# Fitting a helical minibinder to a carboxypeptidase regulatory-like domain

The surface this binder covers is mostly loop, with a little strand alongside. It offers an exposed phenylalanine and a valine amid serines and charged side chains, and it belongs to a carboxypeptidase regulatory-like domain-containing protein from Terriglobus roseus.

Target sequence: MAQQVGPPTGGTSWGLGRGGVSGNEKYLPPPTMRAVQGVVQNSKGEVIKGAMVYLKNERTSKLQSVSVDETGKFRFVQVPLKDDFKLWAQAADKKSPEKVISSFDTKTEVTRDLKVE

Starting binder, 80 residues: MSMIRTMRRIVREAFRQYRTLTLGQVNEMLQKIEVKKNNIRDYMRENRLSRRERRMLRRMIRELDRLARMVRRKARRLAQ

A model of the two together, with the target as the first chain:
Amino acid sequence: MAQQVGPPTGGTSWGLGRGGVSGNEKYLPPPTMRAVQGVVQNSKGEVIKGAMVYLKNERTSKLQSVSVDETGKFRFVQVPLKDDFKLWAQAADKKSPEKVISSFDTKTEVTRDLKVE
Amino acid sequence: MSMIRTMRRIVREAFRQYRTLTLGQVNEMLQKIEVKKNNIRDYMRENRLSRRERRMLRRMIRELDRLARMVRRKARRLAQ
Repeated sequence: MAQQVGPPTGGTSWGLGRGGVSGNEKYLPPPTMRAVQGVVQNSKGEVIKGAMVYLKNERTSKLQSVSVDETGKFRFVQVPLKDDFKLWAQAADKKSPEKVISSFDTKTEVTRDLKVE
Repeated sequence: MSMIRTMRRIVREAFRQYRTLTLGQVNEMLQKIEVKKNNIRDYMRENRLSRRERRMLRRMIRELDRLARMVRRKARRLAQ
């Protein structure tokens, strides 16, 4: 009888032993991480130099930040799909409304545009 | 944004995902629903809340229960 070796995630361990080899060898694992990106603009649609974008993990309270590039764009990578996040921009003394990145959203690239004022 | 308003937005996002749910997403969605119900229950246990706040959170749990039933029903339709 073929021995069963489950995947690291503790699958069924029932890689079925028939014909010498069994197991679930032909699936791609679901993604676990994603990118969160967008642009930061003022109410007139102009990019805001020096804006910072914050991403807060709502489970762990960890906070990440990036500055926007010269076109007002930002990008976070390696953002866990399983967690919920708050996302907002800050420019000078002004803060954008917060947006939620929900674990119910399954997209591996999420775009959220942020408006300061 | 308060934690309760954040939870409410997450519940709304769950209902949005339901609208585009595919058969392959069903088990994961049911698991996410259970996790969020437990997160709400943990929040209620760990915090001093007004009667209004408790009602809002209990309503969210009931909405998530209803959503789970909707997901199972939709899964049966999709499998036909």

All structures and changes in binding described here are computational predictions, not measurements.

At the start, the binder's first two helices surround the target's Phe104 with Ile10, Ala14, Gln17, Lys32, Ile33 and Lys36. Binder Lys36 also forms a salt bridge with target Asp84, while the binder's N-terminus lies against target Lys86, Glu98 and Val100. Each round mutates the running best and is judged against it.

## Along the second helix

Round 1 puts phenylalanine in place of Gln31, and the design ranks about the same. Neither side chain makes steady contact with the target, so the ring apparently has nothing to bury itself against. Gln31 stays.

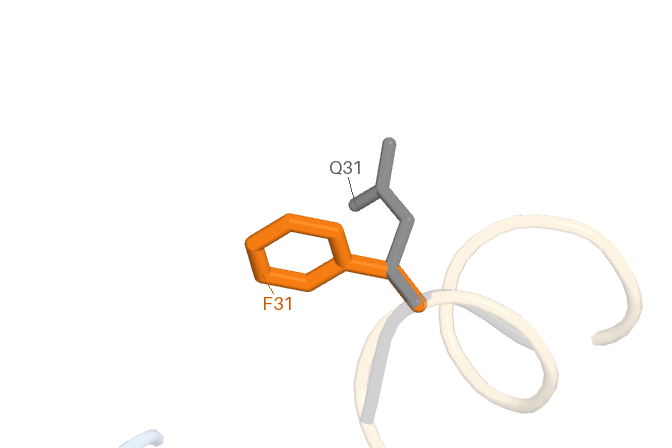
Phenylalanine in place of Gln31, with the old side chain gray and the new one orange; target residues, blue in these close-ups, are too distant to appear here. In every panel, a dashed line is a polar contact in that particular model; the text goes by what most predictions agree on, which may be fewer bonds.

With phenylalanine in place of Met29, round 2 ranks better and becomes the running best. Methionine only grazes target Phe104, whereas the new ring packs against it, and binder Gln17 gains contact with target Asp105. A broad, rigid side chain probably fills out the pocket around the target's ring.

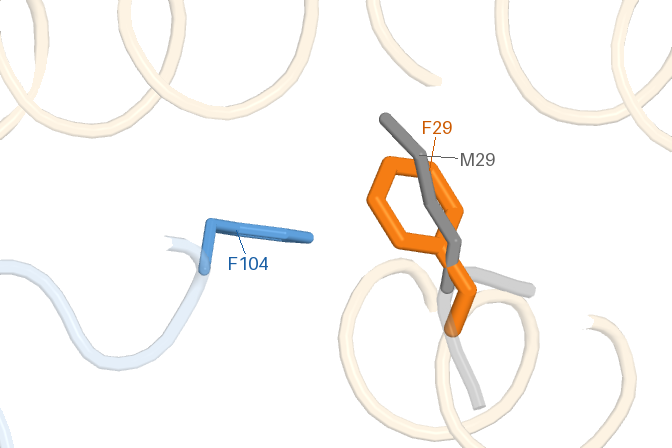
Phenylalanine in place of Met29, with target Phe104.

Round 3, glutamate in place of Asn39, ranks better and is carried forward. Asparagine has no steady target contact, and glutamate brings a negative charge near target Asp84. Like charges normally repel, so the contacts do not explain the gain.

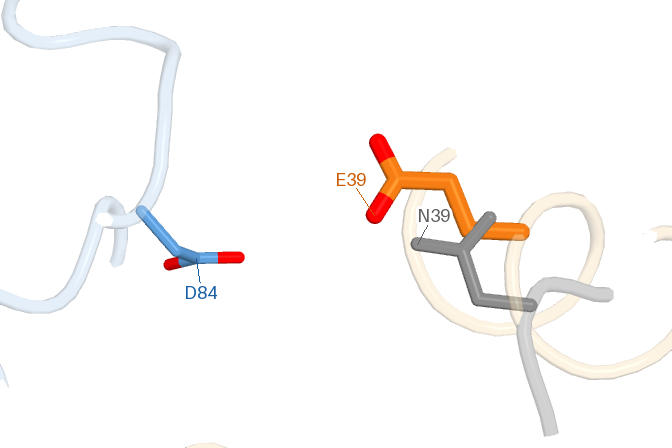
Glutamate in place of Asn39, with target Asp84.

## The first helix and the N-terminus

Proline in place of Ala14 ranks far worse in round 4 and is discarded. Alanine rests against target Phe104; with proline, the binder finds no convincing placement. Proline lacks the backbone hydrogen that a helix needs for bonding and may distort this stretch.

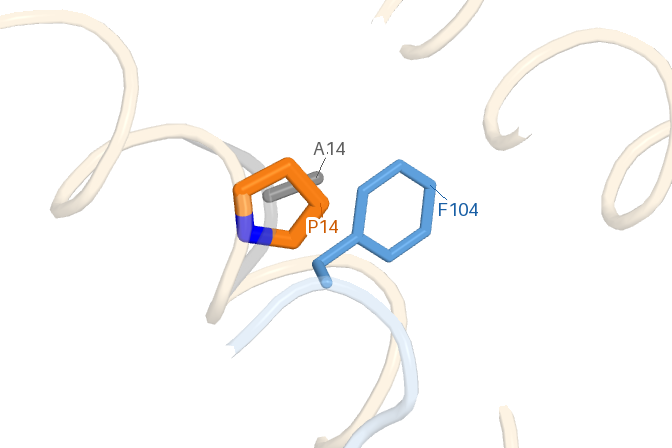
Proline in place of Ala14, overlaid on the earlier pose with target Phe104.

Round 5 tries lysine in place of Glu13, which ranks worse and is dropped. Glutamate touches target Ser102 and lies near the like charge of Asp105. Lysine keeps the Ser102 contact and reaches Val100, but approaches the target's positive Arg112, while binder Gln17 loses Phe104 and Asp105. Reversing the charge seems to exchange one repulsion for another and disturb the neighboring packing.

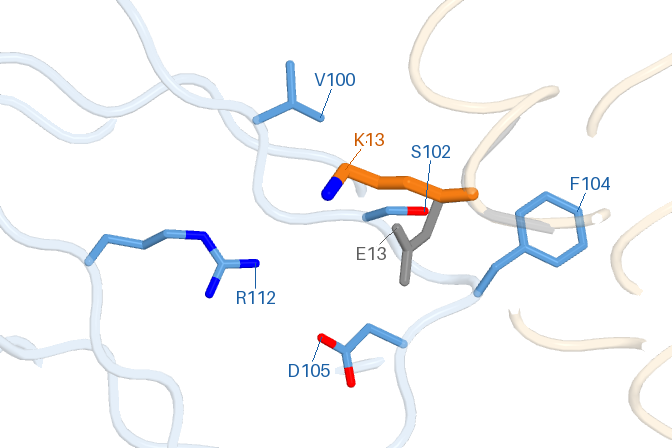
Lysine in place of Glu13, with target Val100, Ser102, Phe104, Asp105 and Arg112.

In round 6, tyrosine in place of Met1 ranks far worse, so methionine remains. Met1 lies against target Lys86, Glu98 and Val100, and its backbone hydrogen-bonds to the first two. Tyrosine holds none of these contacts, perhaps because a stiff ring cannot settle where a flexible chain can.

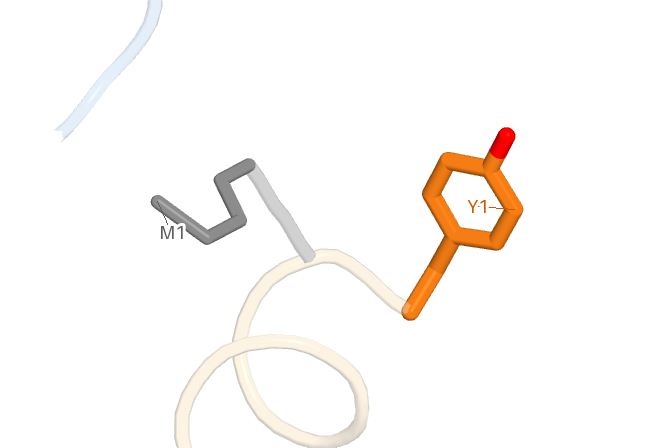
Tyrosine in place of Met1, with the old binder overlaid on the new pose and no target residue near enough to draw.

Tyrosine in place of Arg9 leaves the ranking about level in round 7 and is not adopted. Both residues touch target Val100. Arginine's hydrogen bond to the backbone of target Glu98 disappears, but binder Thr6 gains contact with Val100, which may compensate.

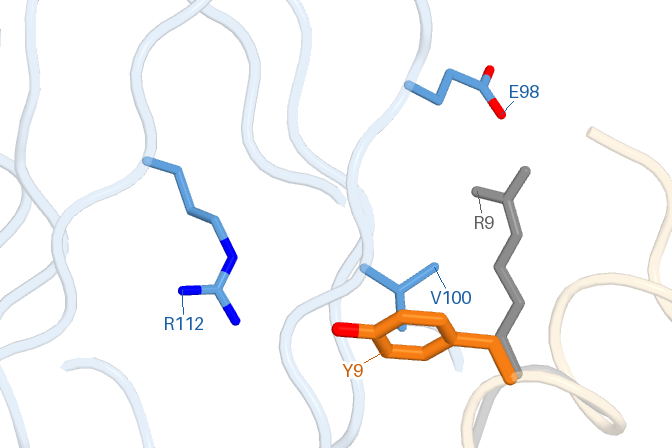
Tyrosine in place of Arg9, with target Glu98, Val100 and Arg112.

Round 8 combines aspartate in place of Glu13 with alanine in place of Leu57; the pair ranks better, and both enter the running best. Aspartate, still near target Asp105, keeps the contact with Ser102 and adds a hydrogen bond to it. Position 57, in the third helix, has no steady target contact before or after. Binder Met1 loses its backbone hydrogen bonds and its packing against Glu98. The new bond is a plausible benefit, but neither mutation is tested alone.

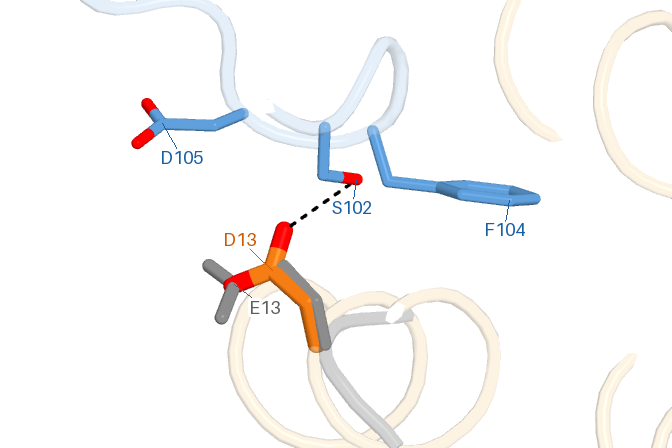
Aspartate in place of Glu13, with target Ser102, Phe104 and Asp105.

## Around the target's Phe104 loop

Arginine in place of Gln17 ranks worse in round 9 and is set aside. Like glutamine, it lies against target Phe104 and Asp105, and it even adds a hydrogen bond to Thr106. The contacts do not account for the decline, though confining a long, charged side chain may carry a cost.

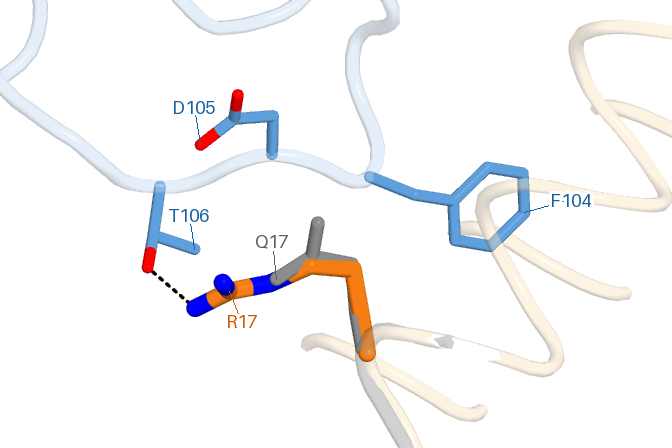
Arginine in place of Gln17, with target Phe104, Asp105 and Thr106.

Round 10 places leucine in place of Phe29 and ranks far worse, leaving phenylalanine in the running best. Leucine still touches target Phe104, and binder Met1 regains its backbone hydrogen bonds. However, binder Gln17 loses Phe104 and Asp105, and Arg9 loses its bond to Glu98. Taken with the methionine result, this suggests that the ring's size and shape matter beyond simple hydrophobicity.

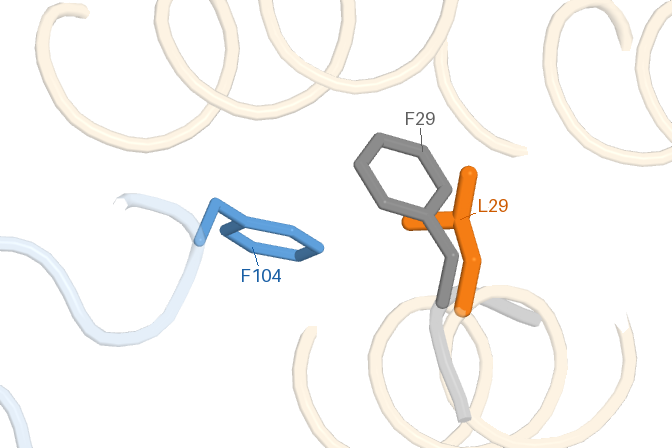
Leucine in place of Phe29, with target Phe104.

Leucine in place of Ala14, in round 11, ranks far worse and is rejected. Alanine's contact with target Phe104 gives way to a complex with no reliable arrangement. Leucine suits helices well, so the likely trouble is too little room beside the ring.

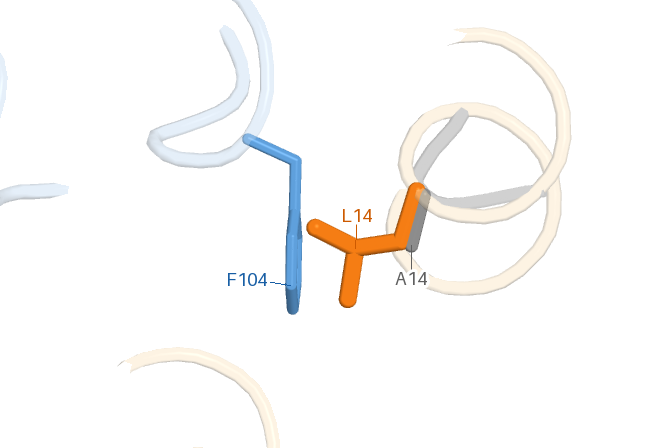
Leucine in place of Ala14, overlaid on the earlier pose with target Phe104.

For round 12, asparagine in place of Gln17 ranks much the same, and glutamine is retained. The shorter amide preserves the contacts with target Phe104 and Asp105. Elsewhere, binder Met1 recovers its packing and hydrogen bond with Glu98, and Ile10 reaches Ser102, without a net benefit. Either amide appears to fit.

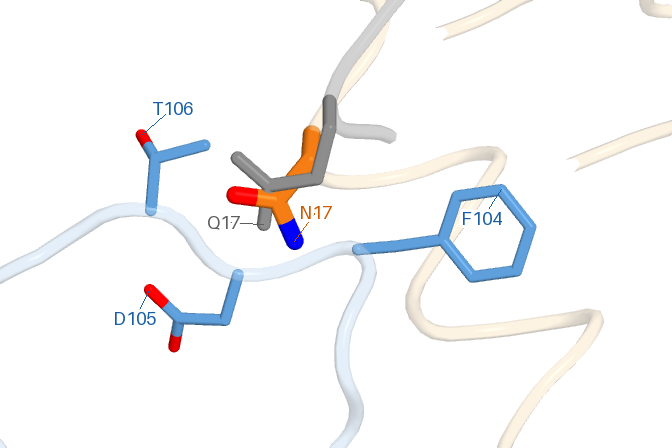
Asparagine in place of Gln17, with target Phe104, Asp105 and Thr106.

Round 13 ranks far worse with leucine in place of Asp13, so aspartate stays. Leucine touches target Val100 but abandons Ser102 and its hydrogen bond. Binder Gln17 again loses Phe104 and Asp105, and Arg9 loses its bond to Glu98. Since both lysine and leucine fare worse than the acids they replace, an acidic group seems to suit this spot despite nearby Asp105.

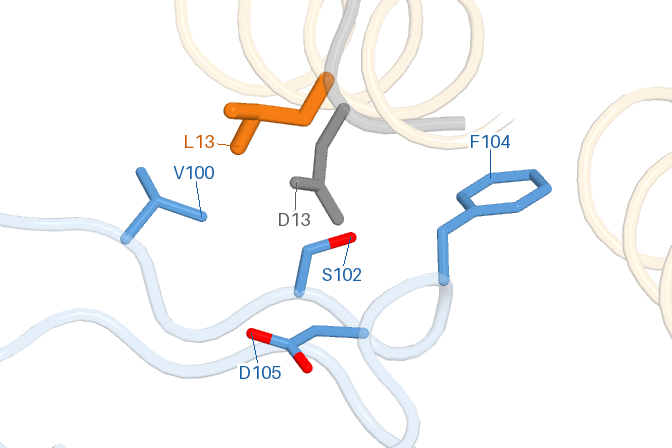
Leucine in place of Asp13, with target Val100, Ser102, Phe104 and Asp105.

Glycine in place of Ala14 makes little difference to the ranking in round 14 and is not kept. It only brushes target Phe104, and binder Lys36 also loses contact with that ring. Alanine's methyl group thus looks dispensable: this position tolerates less bulk much more readily than extra bulk.

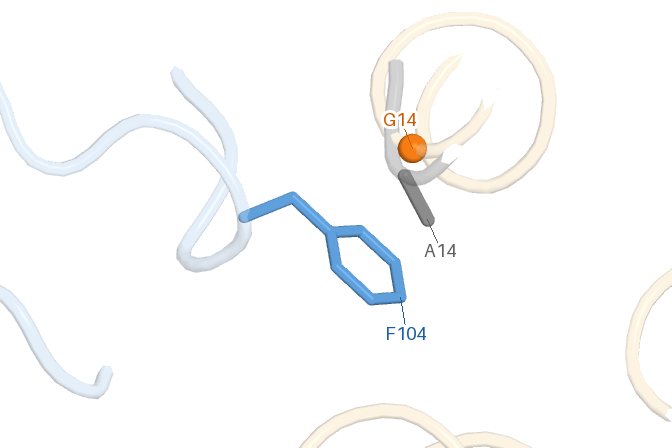
Glycine in place of Ala14, with target Phe104.

In round 15, methionine in place of Lys32 ranks worse and goes no further. It preserves lysine's packing against target Ser103 and Phe104 but cannot donate the hydrogen bond to Ser103's backbone. Because the two chains are similar in shape, the missing charged tip is the likely cause.

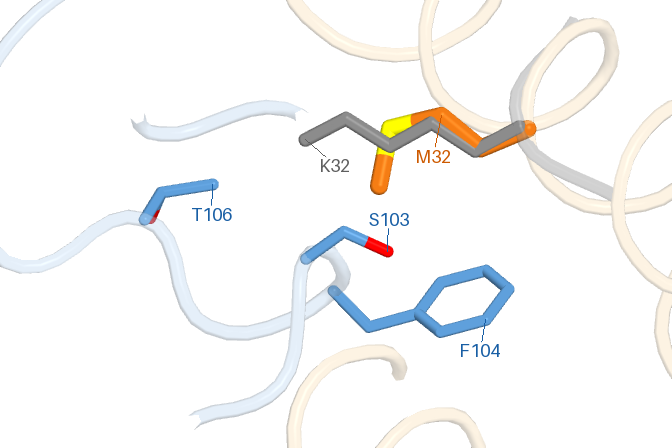
Methionine in place of Lys32, with target Ser103, Phe104 and Thr106.

## The third helix and the rim of the interface

Round 16 brings glutamate in place of Met56, ranks better and becomes the running best. Neither residue steadily touches the target, although binder Met1 regains its backbone hydrogen bonds to Lys86 and Glu98 and its packing against Glu98. Any effect is presumably indirect, perhaps through the charge balance of this arginine-rich helix.

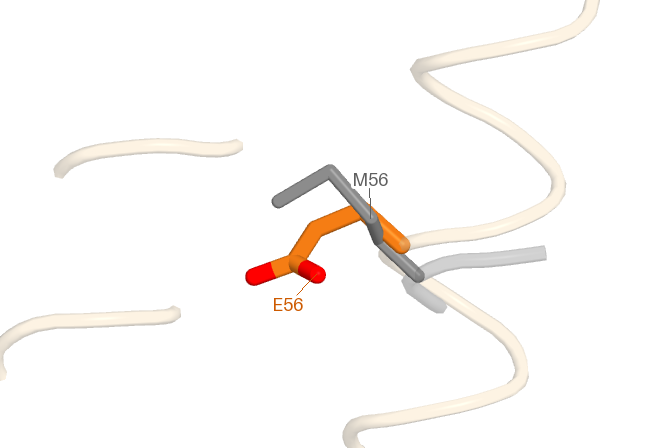
Glutamate in place of Met56, with no target residue near enough to draw.

Phenylalanine in place of Lys32 ranks far worse in round 17, and lysine is kept. Where lysine packs against target Ser103 and Phe104 and bonds to the loop's backbone, the variant has no trustworthy docked position. Like methionine, the ring cannot supply that bond, and its width may also crowd the loop.

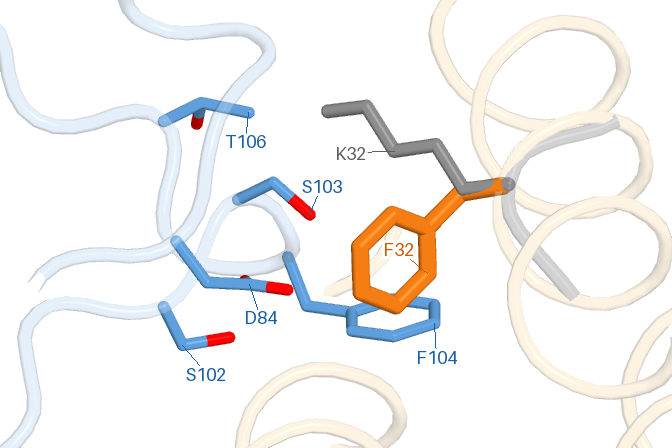
Phenylalanine in place of Lys32, overlaid on the earlier pose with target Asp84, Ser102, Ser103, Phe104 and Thr106.

With tyrosine in place of Gln17, round 18 ranks far worse and is discarded. Tyrosine still touches target Phe104 and Asp105, while binder Thr6 gains a hydrogen bond to Lys86 and Gln25 reaches Thr106. But binder Asp13 loses Ser102 entirely, and Met1 loses its bond to Glu98. The bulky ring probably shifts the first helix, consistent with arginine also faring worse than the amides.

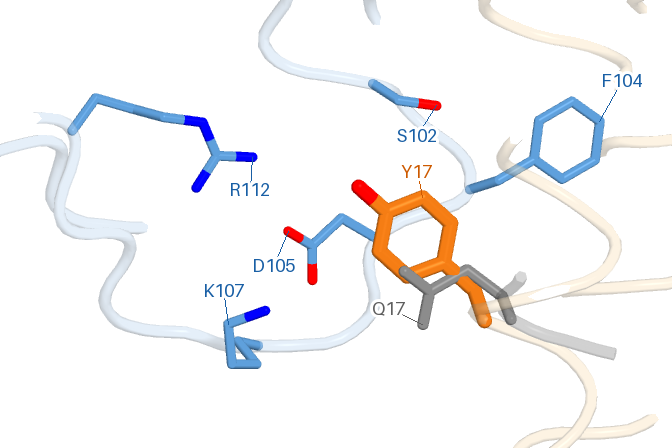
Tyrosine in place of Gln17, with target Ser102, Phe104, Asp105, Lys107 and Arg112.

## What this surface asks of a binder

The best design overall comes from round 16 and carries Asp13, Phe29, Glu39, Glu56 and Ala57. It ranks far better than the start, and its interface is predicted with confidence.

Final binder: MSMIRTMRRIVRDAFRQYRTLTLGQVNEFLQKIEVKKNEIRDYMRENRLSRRERREARRMIRELDRLARMVRRKARRLAQ

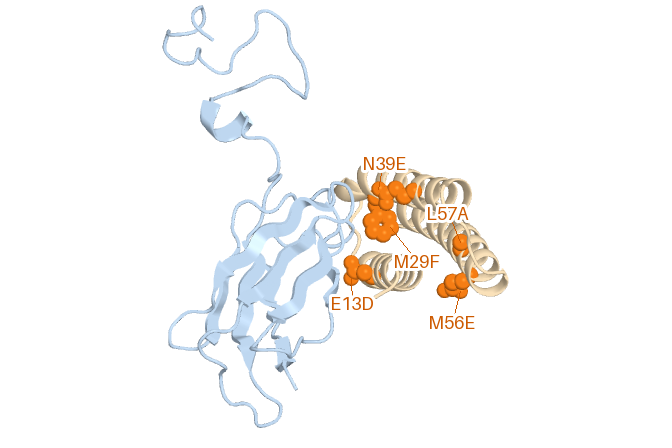
The whole final complex, with the target pale blue, the binder pale orange and the side chains that differ from the start as orange spheres.

The predictions favor a snug pocket for target Phe104, with an aromatic ring at binder position 29, a tiny residue at 14 and a modest amide at 17. Binder Ile10, Ile33 and Lys36 complete the pocket, though none is varied here.

Around it, they favor polar partners for the target's loop: lysine at 32 for the Ser103 backbone and an acid at 13 for Ser102, with aspartate's advantage seen only alongside Ala57. At the N-terminus, methionine is preferred to tyrosine, although its hydrogen bonds come and go. The glutamates at 39 and 56 improve the ranking without a clear explanation at the interface.

The changes to avoid, by these predictions, are proline or bulk at 14, large side chains at 17, leucine at 29, lysine or leucine at 13, and hydrophobic replacements at 32. An added contact is no guarantee of stronger predicted binding, especially when neighboring residues lose their hold on the Phe104 loop.